Side-chain changes in an antibody Fv against a Lentzea acyl carrier protein

The target is an acyl carrier protein from Lentzea.

Target sequence: MSTLISDRKSRIKQLACASFEVAPDQMNDETDFVEDLGVDSLNAIDLLAALETEFEIEIEPESIRRMTSVGAVYELVAEVAGWPVDENAASR

Starting Fv, with heavy (HC) and light (LC) chains each numbered sequentially: VH: DVQLQESGPGLVKPSQSLSLTCSVTGYSITSEYGWSWIRQFPGNKLEWMGYINYKGNTWFNPSLKSRFSITRDTSKNQFFLKLNSVTTEDTATYYCTRLYSIDLIFDFWGQGTSVTVSS VL: DIQLTQTTSSLSASLGDRVTISCRASQDLYFFLNWYQQKPDGTVKLLIYYTSELESGVPSRFTASGSGRDYSLAISNLEQEDIATYFCQQGLSTPLTFGGGTKLEIK

The two are predicted to dock like this:
């Protein structure tokens, strides 16, 4: 379970790095896309589209405001897709 | 309430540097938000110049590139504009603003200060 | 860079009228469009953000709507204090850009 959550977060990071054109070492799970990387809403829309394609889900455009870090994106995608949110929730 | 007030010289000679101060009261510039400069040219055109966020990171309009910088003094709750090598095309009213950086919304504006670049 | 066009640069109306101010973007803004009021003395305040959300303290006679590239601000029951220039601003992409403004006068 922790491997599954970790793998899904790693995939989200790959998509974010591609959408924002940043190197993987510029980003961790807590890096703020806006305040640390200067990501704008157009970059966030590109990431939203990539997430929808990758995970075969539909995300409301208003949710862009929640896409502030890899961790926050995981929580958003997990909510839409029905995934476990953290290690403790995953083990129950 | 949050208030922003611009101060600085109203007249600058061509090729010199323009320096302006924004004094912020009612909110700490290190708590949240971006702190931005916007200028309005004769004829009403508004141009976003750039911002410094609460962490001290900066982003600039590419049109200004190496001429423009933003710094701050957190102990005085102030942030600053410096624009190098000015020309008469930099004549404008300069506003400092608070920026909600997630949605790129300017929710508080200073009164504006008029700057003329003239020989 | 995203261009915003306010084709009406100036308009005149009477007290109590309803007016509509248009803003057209060079591309889809995905609702990231804000409106500002600049009074004749140069003071600026936020009116509306994210297409239609009314800023705190702004009278409800201000409304706004739009989608895609086309956005509008409506002012009903015009009052003397509504004499101002109105600007749209896109929040989608840096560099942030503004419309050219629409000056409203009360005749």
């Amino acid at each position: 379970m922790s491997t599954l959550i970790s793998d899904r977060k790693s995939r989200i990071k790959q998509l974010a790095c591609a959408s924002f054109e940043v190197a993987p070492d510029q980003m961790n799970d807590e890096t703020d896309f806006v305040e640390d990387l200067g990501v704008d809403s157009l970059n966030a829309i590109d990431l939203l589209a990539a997430l929808e394609t990758e995970f075969e889900i539909e995300i409301e455009p208003e949710s862009i405001r929640r896409m502030t870090s890899v961790g926050a994106v995981y929580e958003l995608v997990a909510e839409v897709a029905g995934w476990p949110v953290d290690e403790n929730a995953a083990s129950r | 309430d949050v208030q922003l007030q611009e101060s600085g010289p109203g007249l600058v000679k061509p090729s010199q540097s323009l320096s302006l101060t924004c004094s912020v009261t009612g909110y700490s510039i290190t708590s949240e938000y971006g702190w931005s400069w916007i200028r309005q040219f004769p004829g009403n055109k508004l141009e976003w110049m750039g911002y410094i966020n609460y962490k001290g990171n900066t982003w600039f309009n590419p049109s200004l590139k190496s001429r423009f910088s933003i710094t701050r003094d957190t102990s005085k709750n102030q942030f600053f504009l410096k624009l190098n090598s000015v020309t008469t095309e930099d004549t404008a009213t300069y506003y400092c603003t608070r920026l909600y950086s997630i949605d790129l919304i300017f929710d508080f504006w200073g009164q504006g200060t008029s700057v003329t670049v003239s020989s | 860079d995203i261009q915003l066009t306010q084709t009406t640069s100036s308009l005149s109306a009477s007290l109590g009228d309803r007016v509509t101010i248009s803003c057209r973007a060079s591309q889809d803004l995905y609702f990231f469009l804000n409106w500002y009021q600049q009074k004749p003395d140069g003071t600026v305040k936020l009116l509306i953000y994210y297409t239609s959300e009314l800023e705190s303290g702004v009278p409800s006679r201000f409304t706004a709507s739009g989608s895609g590239r086309d956005y509008s601000l409506a002012i009903s029951n015009l009052e003397q204090e509504d004499i101002a220039t109105y600007f749209c601003q896109q929040g989608l992409s840096t560099p942030l850009t503004f419309g050219g403004g629409t000056k409203l006068e009360i005749k």

All structures here are computed, and every effect on binding is a prediction drawn from them, not a measurement.

The first variant is HC N53S, in CDR-H2, with the starting design as the reference. The asparagine hydrogen-bonds to both the backbone and the side chain of target E35. Introduced into the reference, N53S produces a large predicted loss in binding. Serine keeps the backbone bond but only rests against the glutamate side chain, and HC W59 loses contact with E35. New contacts, from HC Y51, K55 and L104 to target V34, D36 and D40 respectively, do not compensate. Serine is probably too short to engage both parts of E35 as the amide does.

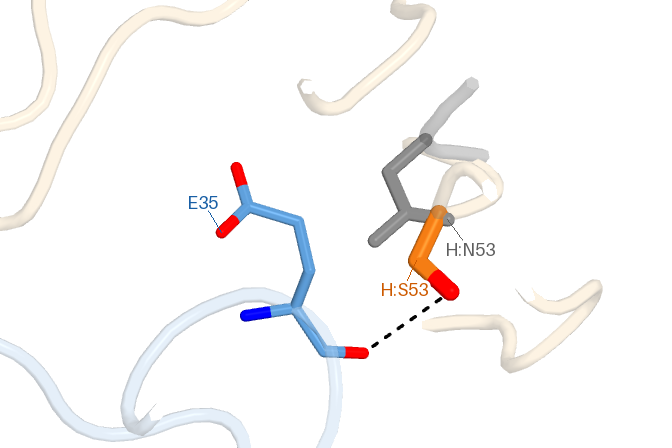
HC N53S beside target E35, with the old side chain in gray, the new one in orange and the target in blue. Each close-up shows one of several predicted models, with close polar atoms joined by dashes; a bond that most other predictions lack is treated as absent in the text.

LC L92S alters CDR-L3, where the leucine packs against target S41 and L42 while its backbone hydrogen-bonds to theirs. The L92S mutant should bind the target less avidly than the reference. The backbone bonds survive, LC Y30 now touches target L42, and the LC G91 backbone bonds to target S41, but the packing from position 92 is gone. A small polar residue likely cannot replace the hydrophobic cover that leucine gives this patch.

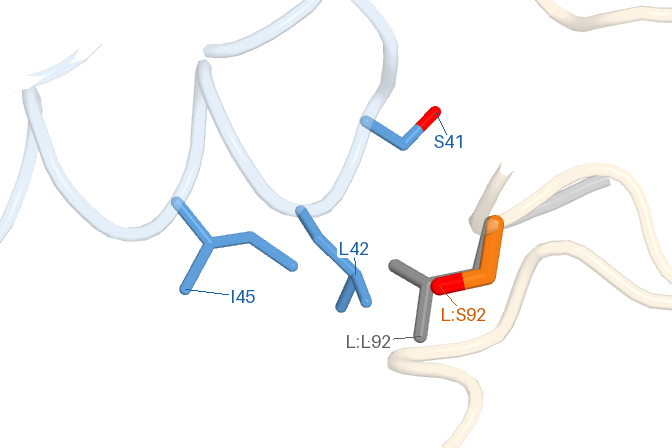
LC L92S with target S41, L42 and I45.

LC L92N replaces the same leucine, packed on target S41 and L42, with an amide of similar size. Predicted binding after L92N is far worse than that of the reference. The model finds no reliable placement for the complex, so new contacts cannot be read. Together with the serine result, this suggests that the site needs nonpolar character as well as bulk.

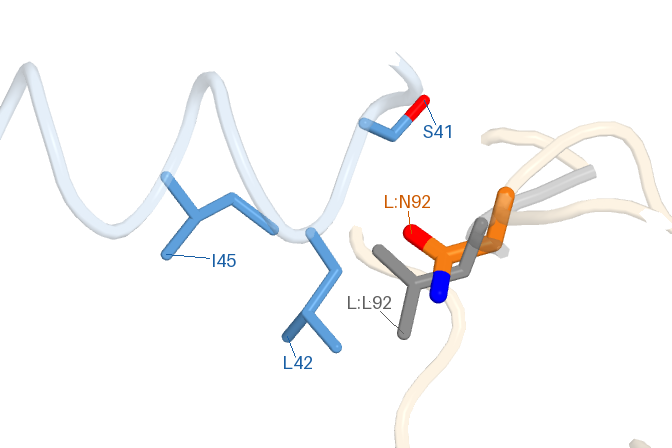
LC L92N with target S41, L42 and I45.

LC L96P lies further along CDR-L3, at a leucine with no persistent contact with the target. With L96P, computed binding comes out stronger than for the reference, and this variant becomes the new reference. Proline makes no lasting contact either, but the backbone of HC I102 gains a hydrogen bond to target S41. The effect seems indirect: proline restricts the backbone and may help settle CDR-L3 and the neighboring CDR-H3 into a suitable shape.

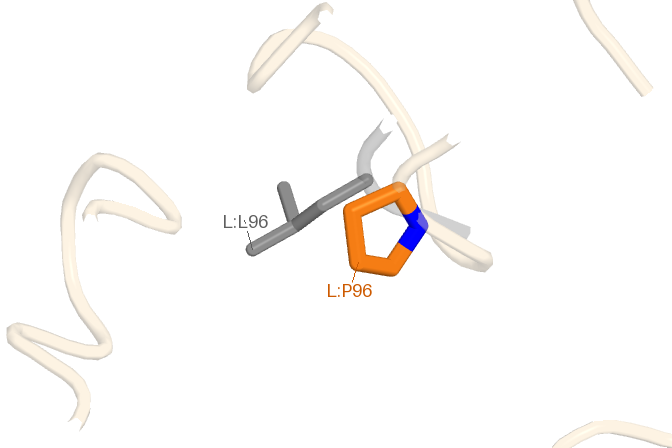
LC L96P, with no target residue near enough to be drawn.

HC W59L/LC L92H changes both chains. The tryptophan, in CDR-H2, lies against target E35, L37 and G38, and the leucine supplies the packing and backbone bonds at target S41 and L42. The predicted effect of the pair is strongly unfavorable for binding. No trustworthy arrangement of the complex emerges, and the loss cannot be assigned to either change. Histidine would fit the pattern of polar residues faring poorly at LC 92, but removing the broad ring at HC 59 may also contribute.

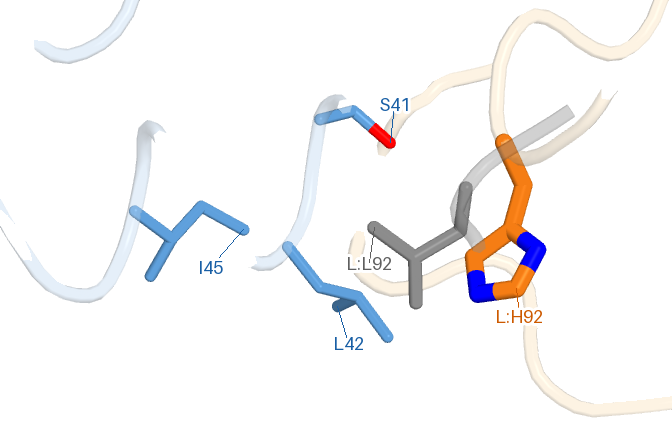
LC L92H with target S41, L42 and I45.

HC N57K replaces a CDR-H2 asparagine that hydrogen-bonds to the backbone of target E35. In the model, N57K appears detrimental to binding. Lysine instead packs on target D36 and bonds to its backbone, while HC W59 loses contact with target L37. No new salt bridge forms despite the acidic surroundings. The long side chain may unsettle the adjacent tryptophan without gaining much from its charge.

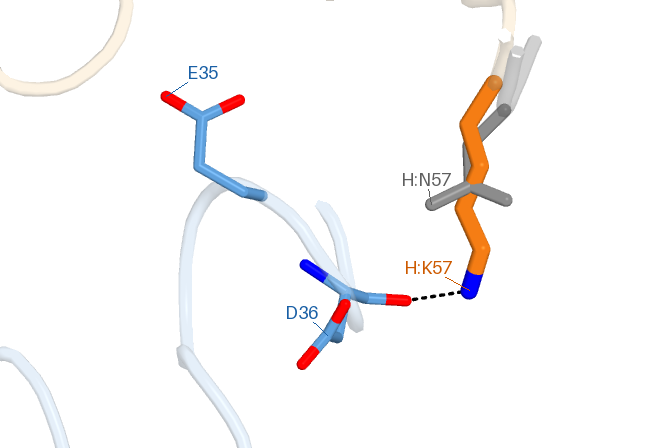
HC N57K with target E35 and D36.

HC S101T/I102K changes adjacent residues in CDR-H3. The serine hydrogen-bonds to target E35, and the isoleucine bonds through its backbone to target S41. Introduced into the reference, the pair produces a predicted gain in binding, and both changes are carried forward alongside LC L96P. The hydrogen bonds persist, and both HC T101 and HC K55 now pack on E35. Threonine's extra methyl group may improve the fit, and lysine may suit an acidic target, although it forms no salt bridge. Neither change can be credited alone.

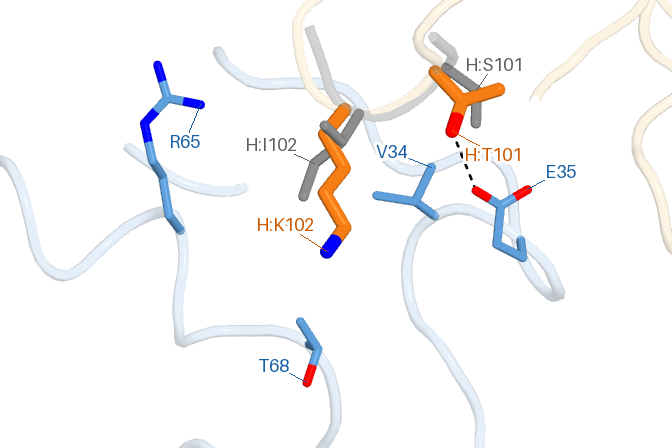
HC S101T/I102K with target V34, E35, R65 and T68.

HC N57Y/W59F returns to CDR-H2, where the asparagine bonds to the backbone of target E35 and the tryptophan now spans target E35 through G38. The double mutant should bind the target about as well as the reference, which stays in place. Tyrosine gives up the hydrogen bond and packs on target D36, while phenylalanine retains target L37 and G38. The two rings may share the surface that tryptophan covered. The bond from HC 57 thus seems dispensable in this setting.

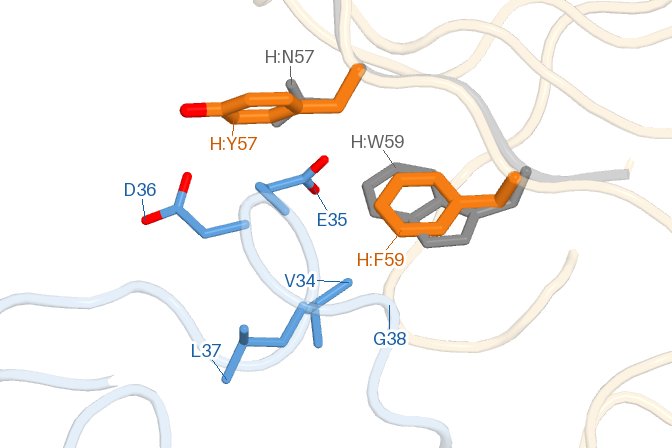
HC N57Y/W59F with target V34, E35, D36, L37 and G38.

HC Y54W enlarges a CDR-H2 ring that rests on target E35. Predicted binding after Y54W is on par with that of the reference, and the change is not kept. Tryptophan only grazes the glutamate, which suggests that close packing from this position contributes little.

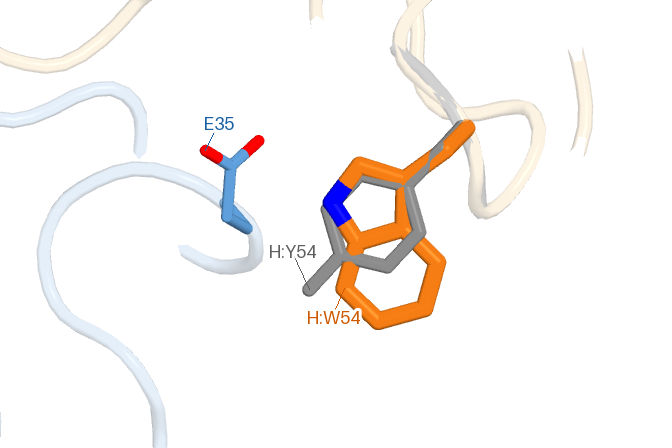
HC Y54W with target E35.

HC N53R puts a long, positive side chain in place of the asparagine that bonds to the backbone and side chain of target E35. With N53R, computed binding comes out far weaker than for the reference. Arginine packs on E35 without forming a salt bridge and bonds to the backbone of target V34. HC N57 loses its bond to E35, and HC W59 loses its packing on E35 and target L37. Since both a shorter and a longer residue fare badly, the position probably depends on asparagine's particular reach and bonding geometry.

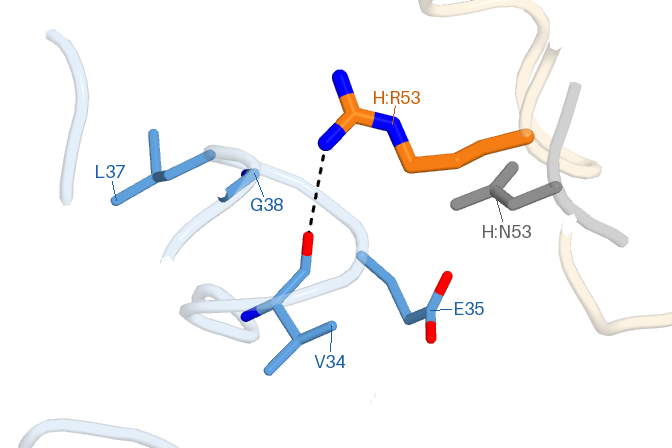
HC N53R with target V34, E35, L37 and G38.

LC L92N/T94R changes the leucine that packs on target S41 and L42, together with a threonine whose backbone bonds to target D40. The predicted effect is strongly unfavorable for binding. Asparagine keeps the backbone bonds but loses the packing. Arginine retains the bond to D40, packs on it and on target G38, and bonds to the G38 backbone. HC K102 gains a salt bridge to target E35 but loses its bond to S41, LC S93 loses its bond to D40, and HC K55 no longer packs on E35. L92N alone fared badly earlier and could account for the loss, leaving the effect of T94R uncertain.

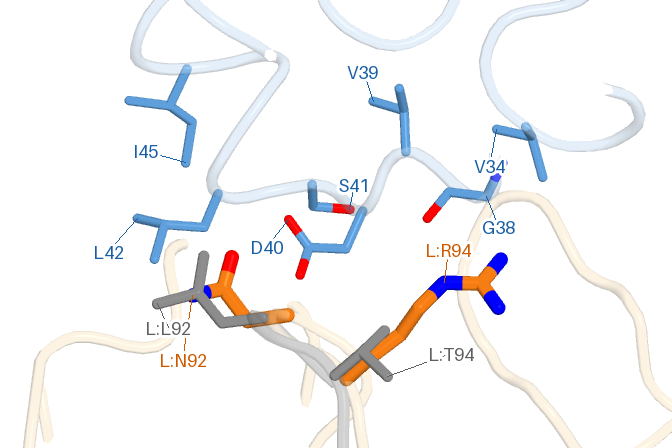
LC L92N/T94R with target V34, G38, D40, S41, L42 and I45.

HC Y100E/T101S changes a CDR-H3 tyrosine with no stable target contact and reverts the threonine that bonds to and packs on target E35. The pair appears inconsequential for predicted binding and is not adopted. Glutamate makes no stable contact either, and serine keeps the hydrogen bond without the packing. Unless the changes offset each other, threonine's methyl group is not essential in this background.

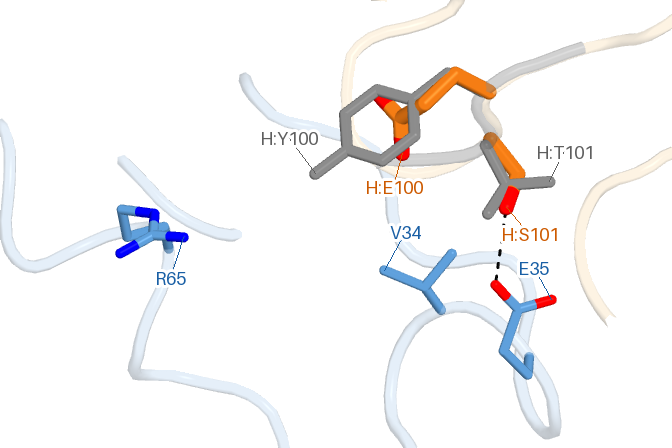
HC Y100E/T101S with target V34, E35 and R65.

HC D103Y removes the CDR-H3 aspartate that forms a salt bridge with target R65. Introduced into the reference, it produces no net change in predicted binding, so the aspartate stays. Tyrosine only brushes target S41 and R65, and HC K55 loses its packing on target E35. The salt bridge may be worth little, as often happens when water competes for both charges.

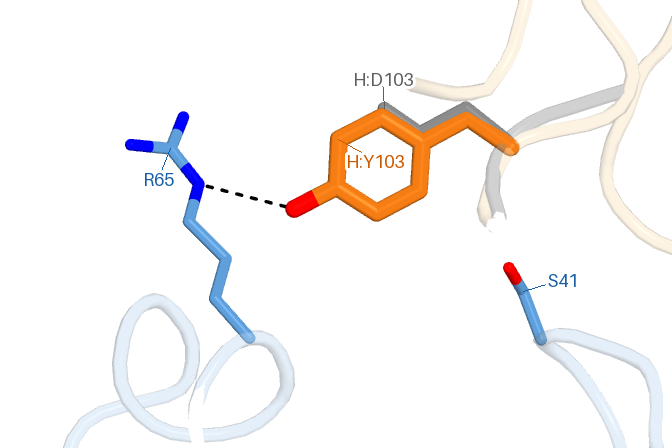
HC D103Y with target S41 and R65.

LC F32E replaces a CDR-L1 phenylalanine that packs on target S41. The F32E mutant should bind the target much as the reference does, and the reference is retained. Glutamate still packs on S41 and adds a hydrogen bond to it, while HC K55 again loses its packing on target E35. The new bond may roughly repay the loss of the ring and the cost of placing a charge at the interface.

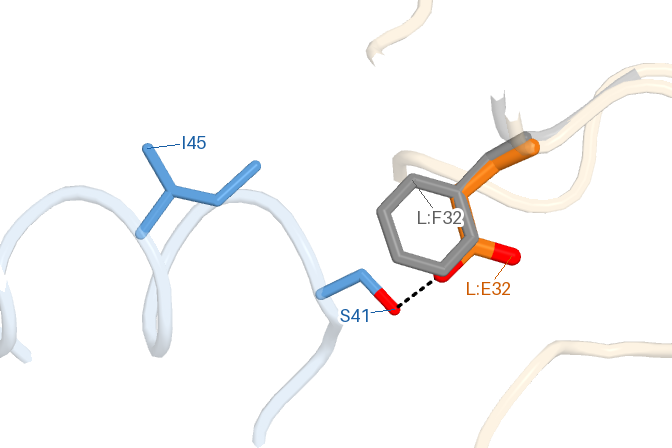
LC F32E with target S41 and I45.

HC K102L replaces the lysine whose backbone bonds to target S41. Predicted binding after K102L is on par with that of the reference, so lysine remains. Leucine keeps the bond and packs on target V34, S41 and R65, and LC F32 reaches target I64. The contacts do not explain why this added packing brings no gain, but a positive charge seems unnecessary here.

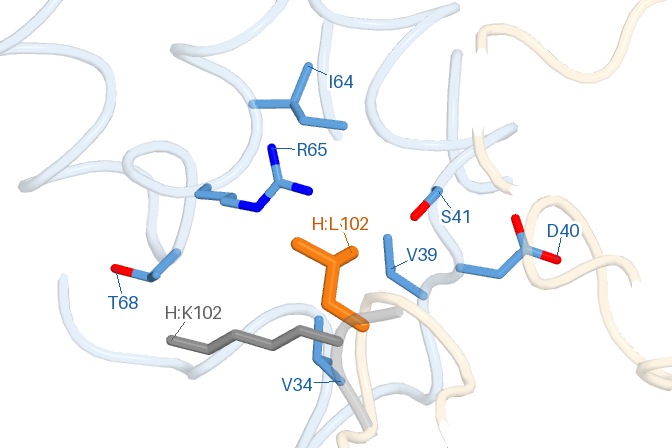
HC K102L with target V34, D40, S41, I64, R65 and T68.

HC Y100E/K102I replaces the tyrosine that lacks a stable target contact and restores isoleucine in place of the lysine bonded to target S41. With this pair, computed binding comes out about equal to the reference, and neither change is kept. Glutamate again forms no lasting contact, and the backbone bond from position 102 persists. Either half of HC S101T/I102K can therefore be reverted alongside Y100E without a clear predicted cost, so the source of that earlier gain remains unresolved.

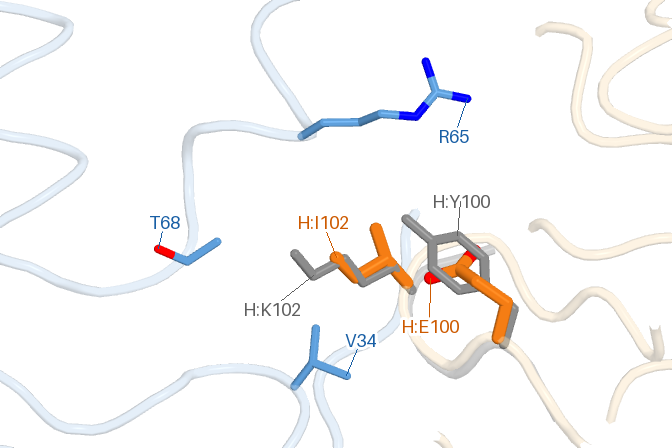
HC Y100E/K102I with target V34, R65 and T68.

The best design overall combines LC L96P with HC S101T/I102K. It is predicted to bind far better than the starting Fv, and its interface is modeled with confidence.

Final sequence: VH: DVQLQESGPGLVKPSQSLSLTCSVTGYSITSEYGWSWIRQFPGNKLEWMGYINYKGNTWFNPSLKSRFSITRDTSKNQFFLKLNSVTTEDTATYYCTRLYTKDLIFDFWGQGTSVTVSS VL: DIQLTQTTSSLSASLGDRVTISCRASQDLYFFLNWYQQKPDGTVKLLIYYTSELESGVPSRFTASGSGRDYSLAISNLEQEDIATYFCQQGLSTPPTFGGGTKLEIK

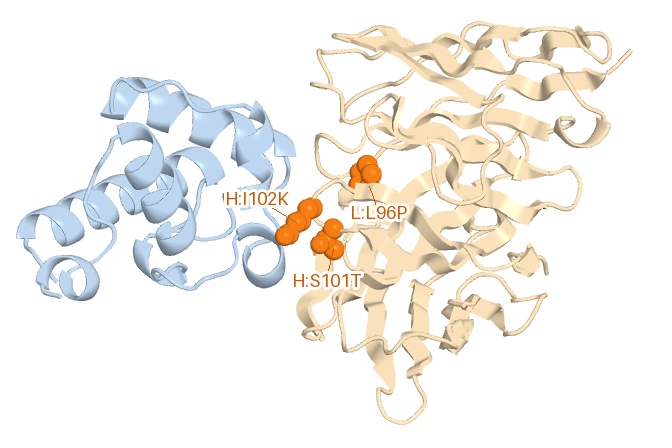
The final complex, with the target in pale blue, the binder in pale orange and the side chains that differ from the start as orange spheres.

The predictions favor a binder that holds two neighboring parts of this target. At target E35 through G38, they favor asparagine at HC 53 to bond with the backbone and side chain of E35, and a small hydroxyl-bearing residue at HC 101. Aromatic cover from HC 59 completes this patch, as tryptophan or as phenylalanine paired with tyrosine at HC 57. At target D40 through L42, they favor hydrophobic leucine at LC 92, intact CDR-L3 hydrogen bonds, and proline at LC 96, which accompanies a backbone bond from HC 102 to target S41.

There is more predicted latitude at HC 54, 100, 102 and 103 and at LC 32. The models argue against polar replacements at LC 92, serine or arginine at HC 53, and lysine at HC 57. Although the target surface is acidic, positive charge added in CDR-H2 does not help, and the predictions favor preserving hydrogen-bond geometry and close packing instead.